Substitutions in a minibinder against a hemerythrin-like protein

The target was a hemerythrin-like domain-containing protein from Azospirillum.

Target sequence: MASVTVSTTLYRDHHASVGQLVDRIESQLAAPSVASDPASLIATVRELFGIFAVHLSLEDSALYPRLLAHRDTRLRSTAARFQAEMGDLRGRFDLYRTRWPGPVAVAKDPAAFVRETRDVVAALKHRIGREDRELYDLIDRAGLASVA

Starting binder sequence: MKRKLTKEEKKLLRAELRVLRKQKDKFKKAYRENPDSEDAGDLFDGFTRFYKKVKKQIQSILKEYGDD

This is the structural model for those sequences.
Amino acid sequence: MASVTVSTTLYRDHHASVGQLVDRIESQLAAPSVASDPASLIATVRELFGIFAVHLSLEDSALYPRLLAHRDTRLRSTAARFQAEMGDLRGRFDLYRTRWPGPVAVAKDPAAFVRETRDVVAALKHRIGREDRELYDLIDRAGLASVA
Amino acid sequence: MKRKLTKEEKKLLRAELRVLRKQKDKFKKAYRENPDSEDAGDLFDGFTRFYKKVKKQIQSILKEYGDD
Repeated sequence: MASVTVSTTLYRDHHASVGQLVDRIESQLAAPSVASDPASLIATVRELFGIFAVHLSLEDSALYPRLLAHRDTRLRSTAARFQAEMGDLRGRFDLYRTRWPGPVAVAKDPAAFVRETRDVVAALKHRIGREDRELYDLIDRAGLASVA
Repeated sequence: MKRKLTKEEKKLLRAELRVLRKQKDKFKKAYRENPDSEDAGDLFDGFTRFYKKVKKQIQSILKEYGDD
């Protein structure tokens, strides 16, 4: 029987919350009028990034340091791979946020905003899916026992 | 009766509470220094709702499975 930690439940719940916002954004992106009336999309994207900032802080500063020090070699190497890939994803999010800080920027090129929002949300969705299937399953099996 | 949290589980949960506190202080500082920034607004709005939810989740786990 896999050892389920209460802490992966926490992180999986965060992914469910992010997933609900991603689903809403995908519905908004599918609307024919999204480029001409992007206000709801802008608001939902703002909420998503606020939530994801908290989630990333918990992973980066609490969870991943413990995984990288874990005695299970497979868990350590998997966590290191996910952490390295996180740098690229964070860079994509930073560029996106710099380009689209609010409604004034969006109004200058709404079609580009819609395309780039679709791309960044797809990357986020892919990442949390991989964490659920690959990283968190390993954590559940290995437990949170550290180097000691 | 519910199982007791391991030492490692308690350490992680308490570290998560510290991270949340540091993040709260960071967002408050960013908002004070640049209250009209849309970056600060985006993070603050999403942060506040989610911060409260996550803090309550962690405290509930500690109460149900660990100390007190």

All structures and effects described here were predicted by computation, and none was tested in the laboratory.

The first mutant, F50Q in the binder's second helix, was predicted to weaken binding greatly. The phenylalanine had rested against target H14, I51 and V54, whereas the glutamine mutant could not be placed on the target with confidence. A polar amide probably suited this largely nonpolar patch poorly. The starting design remained the current lead.

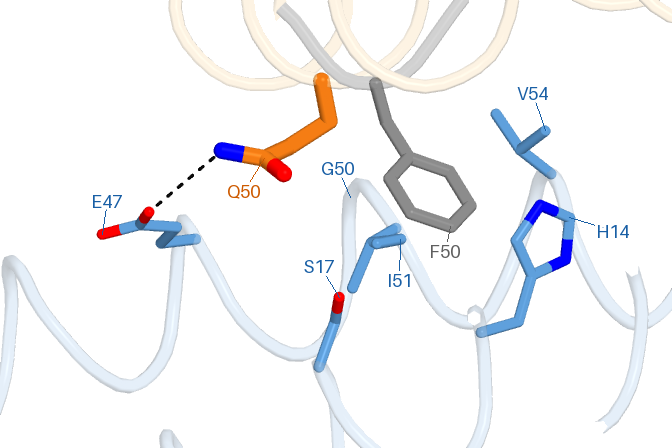
F50Q near target H14, I51 and V54, with the old side chain in gray, the new one in orange and target residues in blue. Dashes in these pictures mark polar contacts in a single prediction; the description keeps to bonds found in a majority of the models.

L43F, also in the second helix, was expected to help. Leucine had touched target G50, and phenylalanine kept that contact while reaching target F49 and R97. Nearby, binder D42, F47 and F50 picked up contacts with target A43, G50 and S17, respectively. Glycine leaves room on a helix surface, and the ring may have used that room to engage the surrounding residues. This mutant became the current lead.

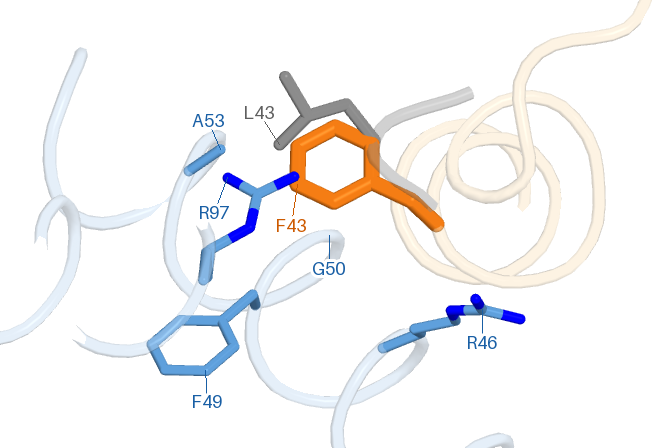
L43F with target F49, G50 and R97.

Q57Y, farther along the same helix, was predicted to weaken binding severely. Glutamine had lain against target L10 and formed a hydrogen bond with target D13. No reliable bound arrangement emerged for the tyrosine mutant, so the contacts could not show what caused the loss. The substitution was dropped.

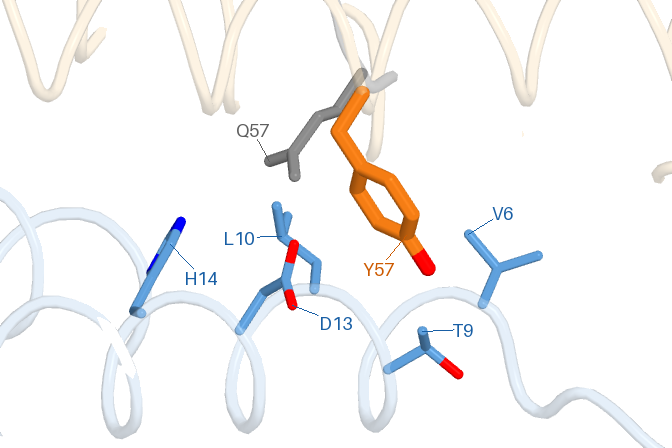
Q57Y with target T9, L10 and D13.

The double substitution F50A/V54S, in the second helix, was predicted to strengthen binding. Alanine at binder position 50 still touched target I51 and V54 but gave up the ring's contacts with target H14 and S17. At binder position 54, serine formed a hydrogen bond with target H14, which valine had merely leaned against. Binder K53 lost its hydrogen bond to target S17. A polar partner for the histidine may have outweighed these losses, although neither substitution was tried alone and the gain belonged to the pair. Both joined L43F in the current lead.

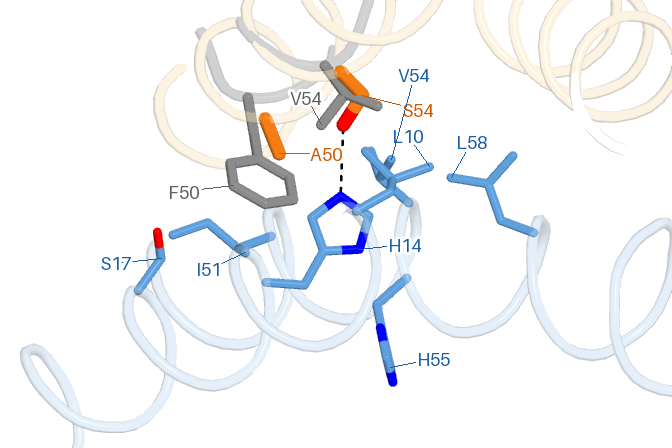
F50A/V54S with target H14, S17, I51 and V54.

K2M/D39E left predicted binding about the same. Binder position 2, in a loop, made no lasting contact as either lysine or methionine. In the second helix, glutamate preserved the aspartate's salt bridge to target R97 and also touched target R46. Either acid seemed able to serve here, and the pair was not carried forward.

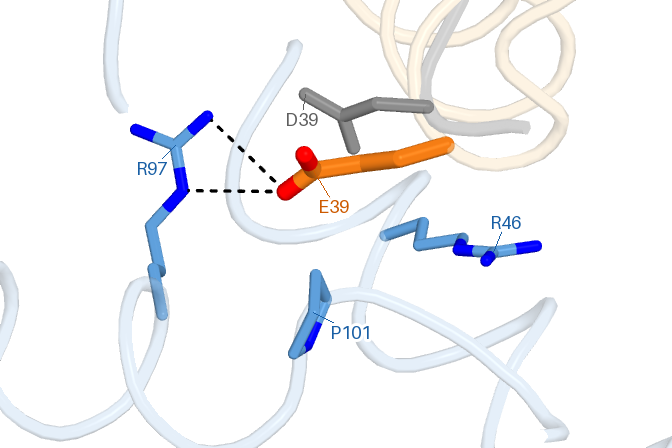
D39E with target R46, R97 and P101.

F47S was expected neither to help nor to hurt. This second-helix phenylalanine had covered target G50 and V54, while serine reached only G50. The ring apparently contributed little overall, a reminder that a large side chain at an interface can be dispensable. The current lead kept F47.

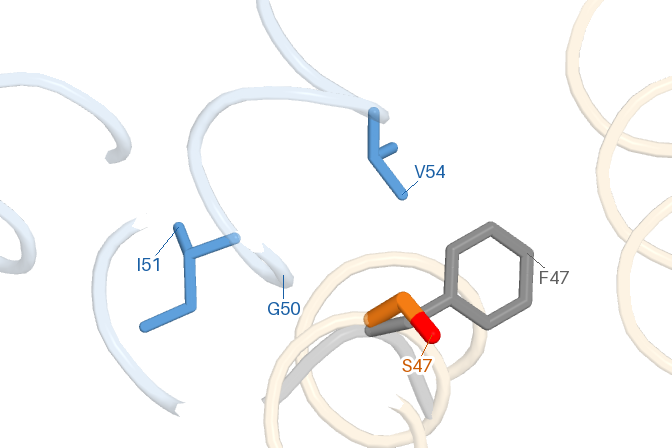
F47S with target G50, I51 and V54.

With A15H/Q57Y, little change in binding was predicted. Binder A15, in the first helix, had only grazed target A62 and R66; histidine settled against A62 and hydrogen-bonded to the backbone of target S61. Tyrosine at binder position 57 touched target T9 and L10 but lacked the glutamine's bond to target D13. Binder F27 gained a contact with target A53, while binder L5, E8 and L12 lost some packing.

Q57Y had been very costly in the earlier prediction. The histidine may have compensated, or the smaller residues now at binder positions 50 and 54 may have let the tyrosine fit, and these mutants could not separate the two explanations. Neither substitution was kept.

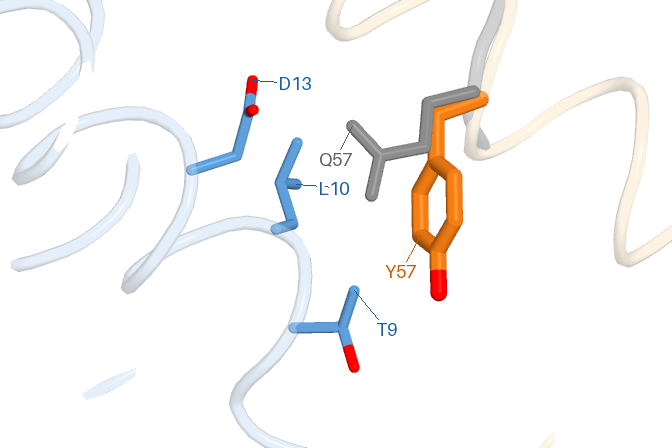
Q57Y beside target T9, L10 and D13.

L12I, in the first helix, made no appreciable difference to predicted binding. Leucine had nestled among target S7, A62, L63, R66 and L144. Isoleucine, which branches closer to the backbone, kept R66 and L144 and exchanged the others for target V6 and A145. Neighboring contacts shifted too, with binder L13 replacing binder L5 against target V6. The site seemed to accept either hydrophobic shape, and leucine stayed.

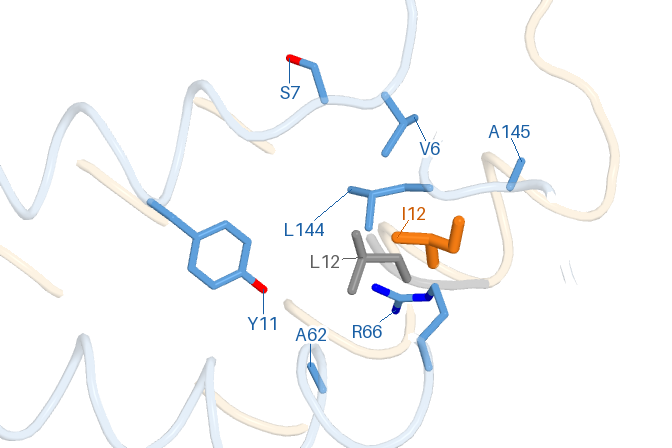
L12I with target V6, R66, L144 and A145.

For F43D, the prediction was essentially unchanged binding. The ring's packing against target F49, G50 and R97 gave way to salt bridges with target R46 and R97, and binder E38, D42 and F47 lost some of their interactions. Attraction to the arginines plausibly made up for the missing ring, showing how quite different chemistries can serve one site. The current lead retained F43.

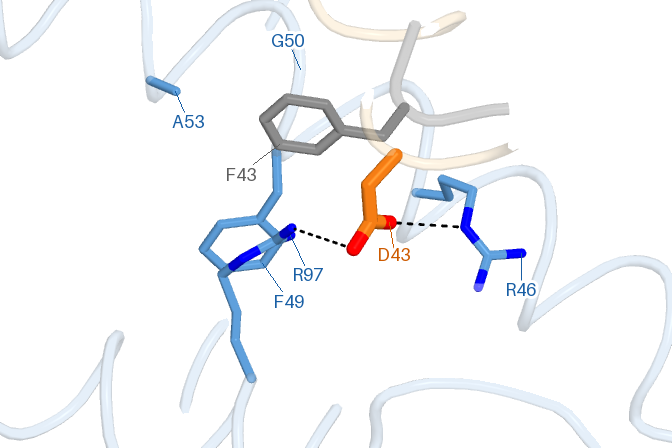
F43D with target R46, F49, G50 and R97.

E8F/F47L was expected to have little effect on binding. In the first helix, glutamate had touched target L144 and hydrogen-bonded to target S146, whereas phenylalanine lay against target R66, L67 and H70. Leucine at binder position 47 preserved the contacts with target G50 and V54. Binder R3 and A15 gained packing as binder L5 and L12 lost some. The mutant appeared to trade one set of contacts for a comparable set and was not adopted.

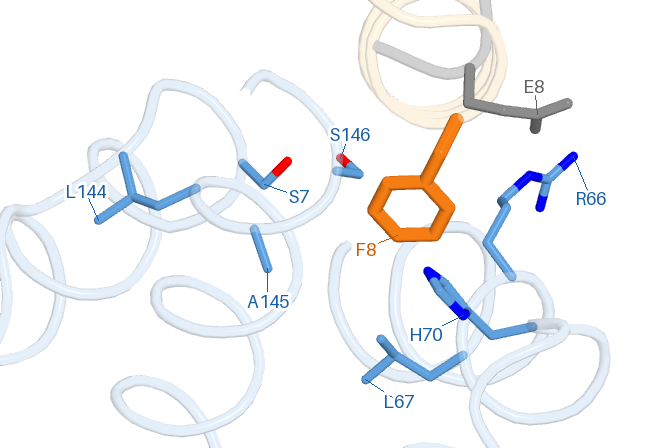
E8F with target R66, L67, H70, L144 and S146.

F43W was predicted to bind about as well as the current lead. Tryptophan kept target F49 and R97, exchanged target G50 for R46, and donated a hydrogen bond to the backbone of target P101. Binder D39 also reached P101, but binder E38, D42 and F47 lost the same interactions as with aspartate. Gains and losses around the larger ring may have canceled out, and phenylalanine remained.

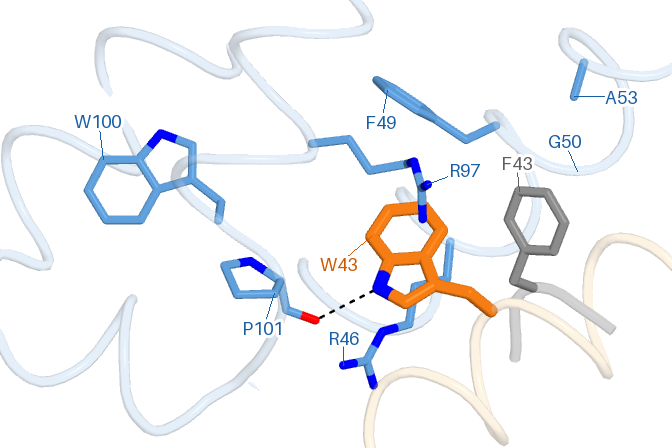
F43W with target R46, F49, R97 and P101.

E16R, in the first helix, was expected to hurt binding badly. Glutamate had hydrogen-bonded to target Y11 while lying against both Y11 and target L58. Arginine maintained the interactions with Y11 and added a hydrogen bond to the backbone of target A148, but lost L58. Although binder F27 gained target A53, binder L5 and E9 came away from target V6, and binder E8 from target L144. The longer, oppositely charged side chain may have disturbed the seating of this end of the binder. The substitution was discarded.

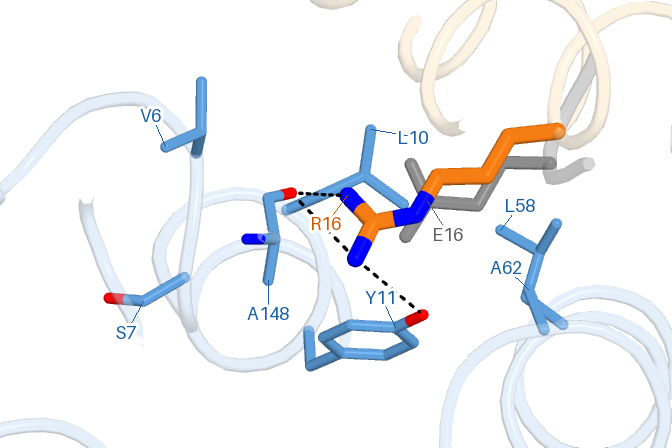
E16R with target V6, Y11, L58 and A148.

Shortening a first-helix acid with E8D had no clear effect on predicted binding. Aspartate retained the contact with target L144 and the hydrogen bond to target S146, and also bonded to the backbone of S146. A new hydrogen bond to a loop may add little when water can fill the same role. E8 stayed in the current lead.

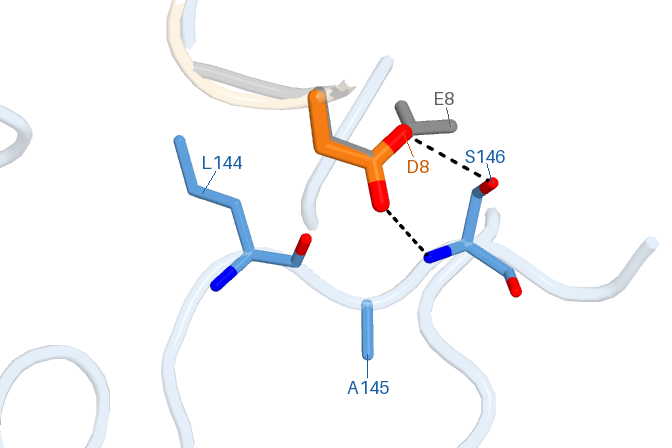
E8D with target L144, A145 and S146.

E8Q was likewise predicted to be neutral. Glutamine still touched target L144 but no longer hydrogen-bonded to target S146. Together with the other mutants at this position, this suggested that neither the negative charge nor that bond was essential. The substitution was not retained.

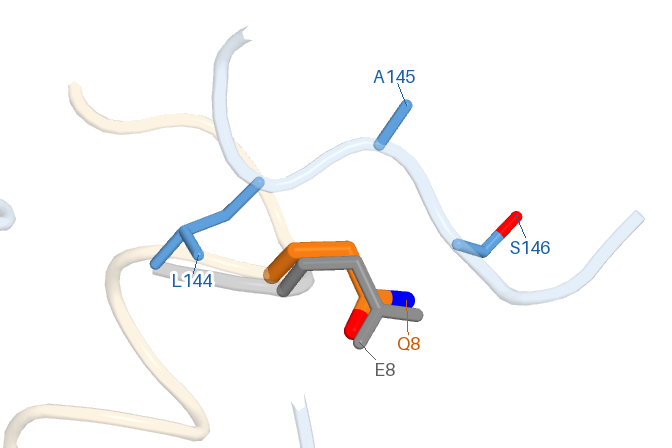
E8Q with target L144, A145 and S146.

A50L, in the second helix, left expected binding much as it was. Leucine kept the alanine's contacts with target I51 and V54 and extended to target H14, while binder Q23 lost its hydrogen bond to the backbone of target A53. Set beside F50Q, which was made before serine occupied binder position 54, the result suggested that nonpolar character mattered more here than size. Alanine was kept.

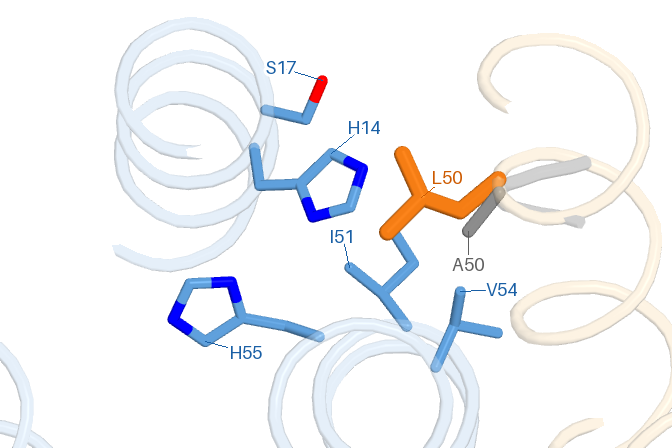
A50L with target H14, I51 and V54.

The first-helix pair L20M/Q23L was predicted neither to strengthen nor to weaken binding. Methionine met target L58 just as leucine had. At binder position 23, leucine touched target V54 and S57 but could not make the glutamine's hydrogen bonds to S57 and the backbone of target A53. Binder A15 and E16 gained contacts with target A62 and L10, respectively. Added packing may have offset the lost bonds, and the current lead was unchanged.

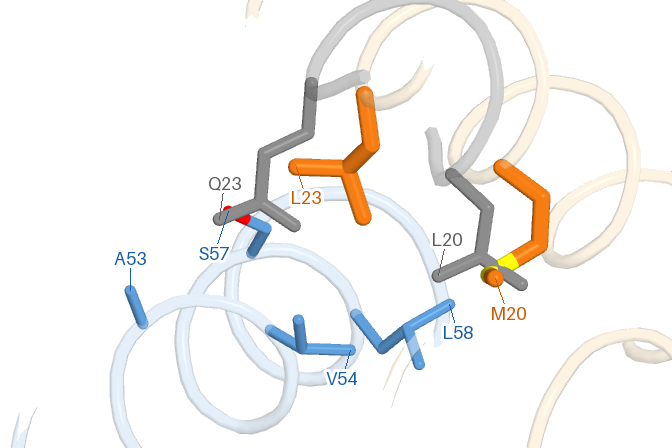
L20M/Q23L with target A53, V54, S57 and L58.

Predicted binding also held steady with L12I/R21E, both in the first helix. Isoleucine again shifted from target S7, A62 and L63 toward V6 and A145, and binder position 21 had no persistent contact with either charge. Binder E8 formed a salt bridge with target R66 while losing its packing against target L144. Since L12I alone had been neutral, the charge reversal appeared to matter little. Neither was carried forward.

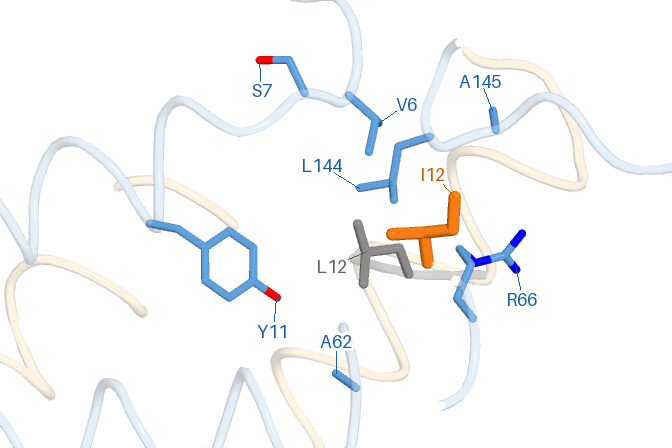
L12I beside target V6, S7, A62, R66 and L144.

Q23N was expected to make little difference. The shorter amide kept the hydrogen bond to target S57 but no longer reached target V54 or the backbone of target A53. Elsewhere, binder E16 gained target L10, and binder E38 lost a backbone hydrogen bond with target R46. The glutamine's extra reach seemed dispensable, though the current lead kept it.

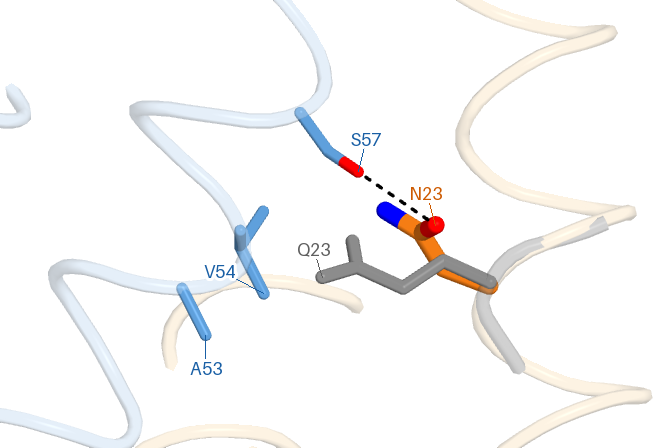
Q23N with target A53, V54 and S57.

L20F, in the first helix, was predicted to weaken binding. Phenylalanine preserved the leucine's contact with target L58 and added target V54, but the hydrogen bonds from binder Q23 to target A53 and from binder E38 to target R46 disappeared. Q23N had lost the same bonds without a predicted penalty, so they did not explain the result by themselves. The rigid ring may have fitted less easily than leucine or flexible methionine. Leucine was retained.

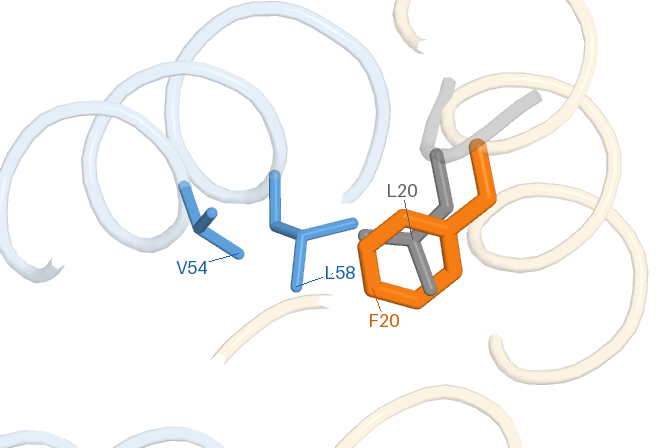
L20F with target V54 and L58.

The best design overall was L43F/F50A/V54S. It was predicted to bind far more strongly than the starting design, and its interface was modelled with confidence.

Final binder sequence: MKRKLTKEEKKLLRAELRVLRKQKDKFKKAYRENPDSEDAGDFFDGFTRAYKKSKKQIQSILKEYGDD

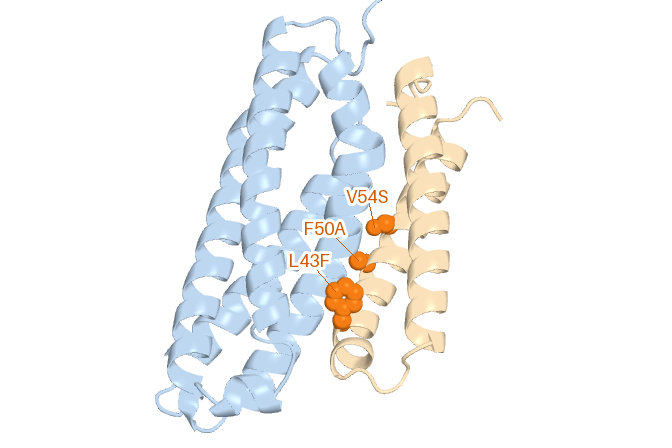
The final complex, with the target in pale blue, the binder in pale orange and the side chains of L43F/F50A/V54S as orange spheres.

Along the binder's first helix, the predictions favored aliphatic side chains: leucine or isoleucine at position 12 against target R66 and L144, and leucine or methionine at position 20 against target L58. Binder V19 also lay on target L58 but was never varied. Glutamate at binder position 16, facing target Y11, was strongly preferred over arginine.

Along the second helix, the predictions favored a residue at position 43 that could engage target R97, whether through an aromatic ring or a salt bridge. They also favored alanine or leucine at position 50, over target I51 and V54, combined with serine at binder position 54 to hydrogen-bond with target H14. Glutamine was the safer choice at position 57, beside target L10 and D13. Binder positions 8, 23 and 47 tolerated varied side chains without a predicted gain, and position 39 accepted either acid. The substitutions to avoid were glutamine at 50, arginine at 16 and phenylalanine at 20, with tyrosine at 57 a risk that depended on the rest of the sequence.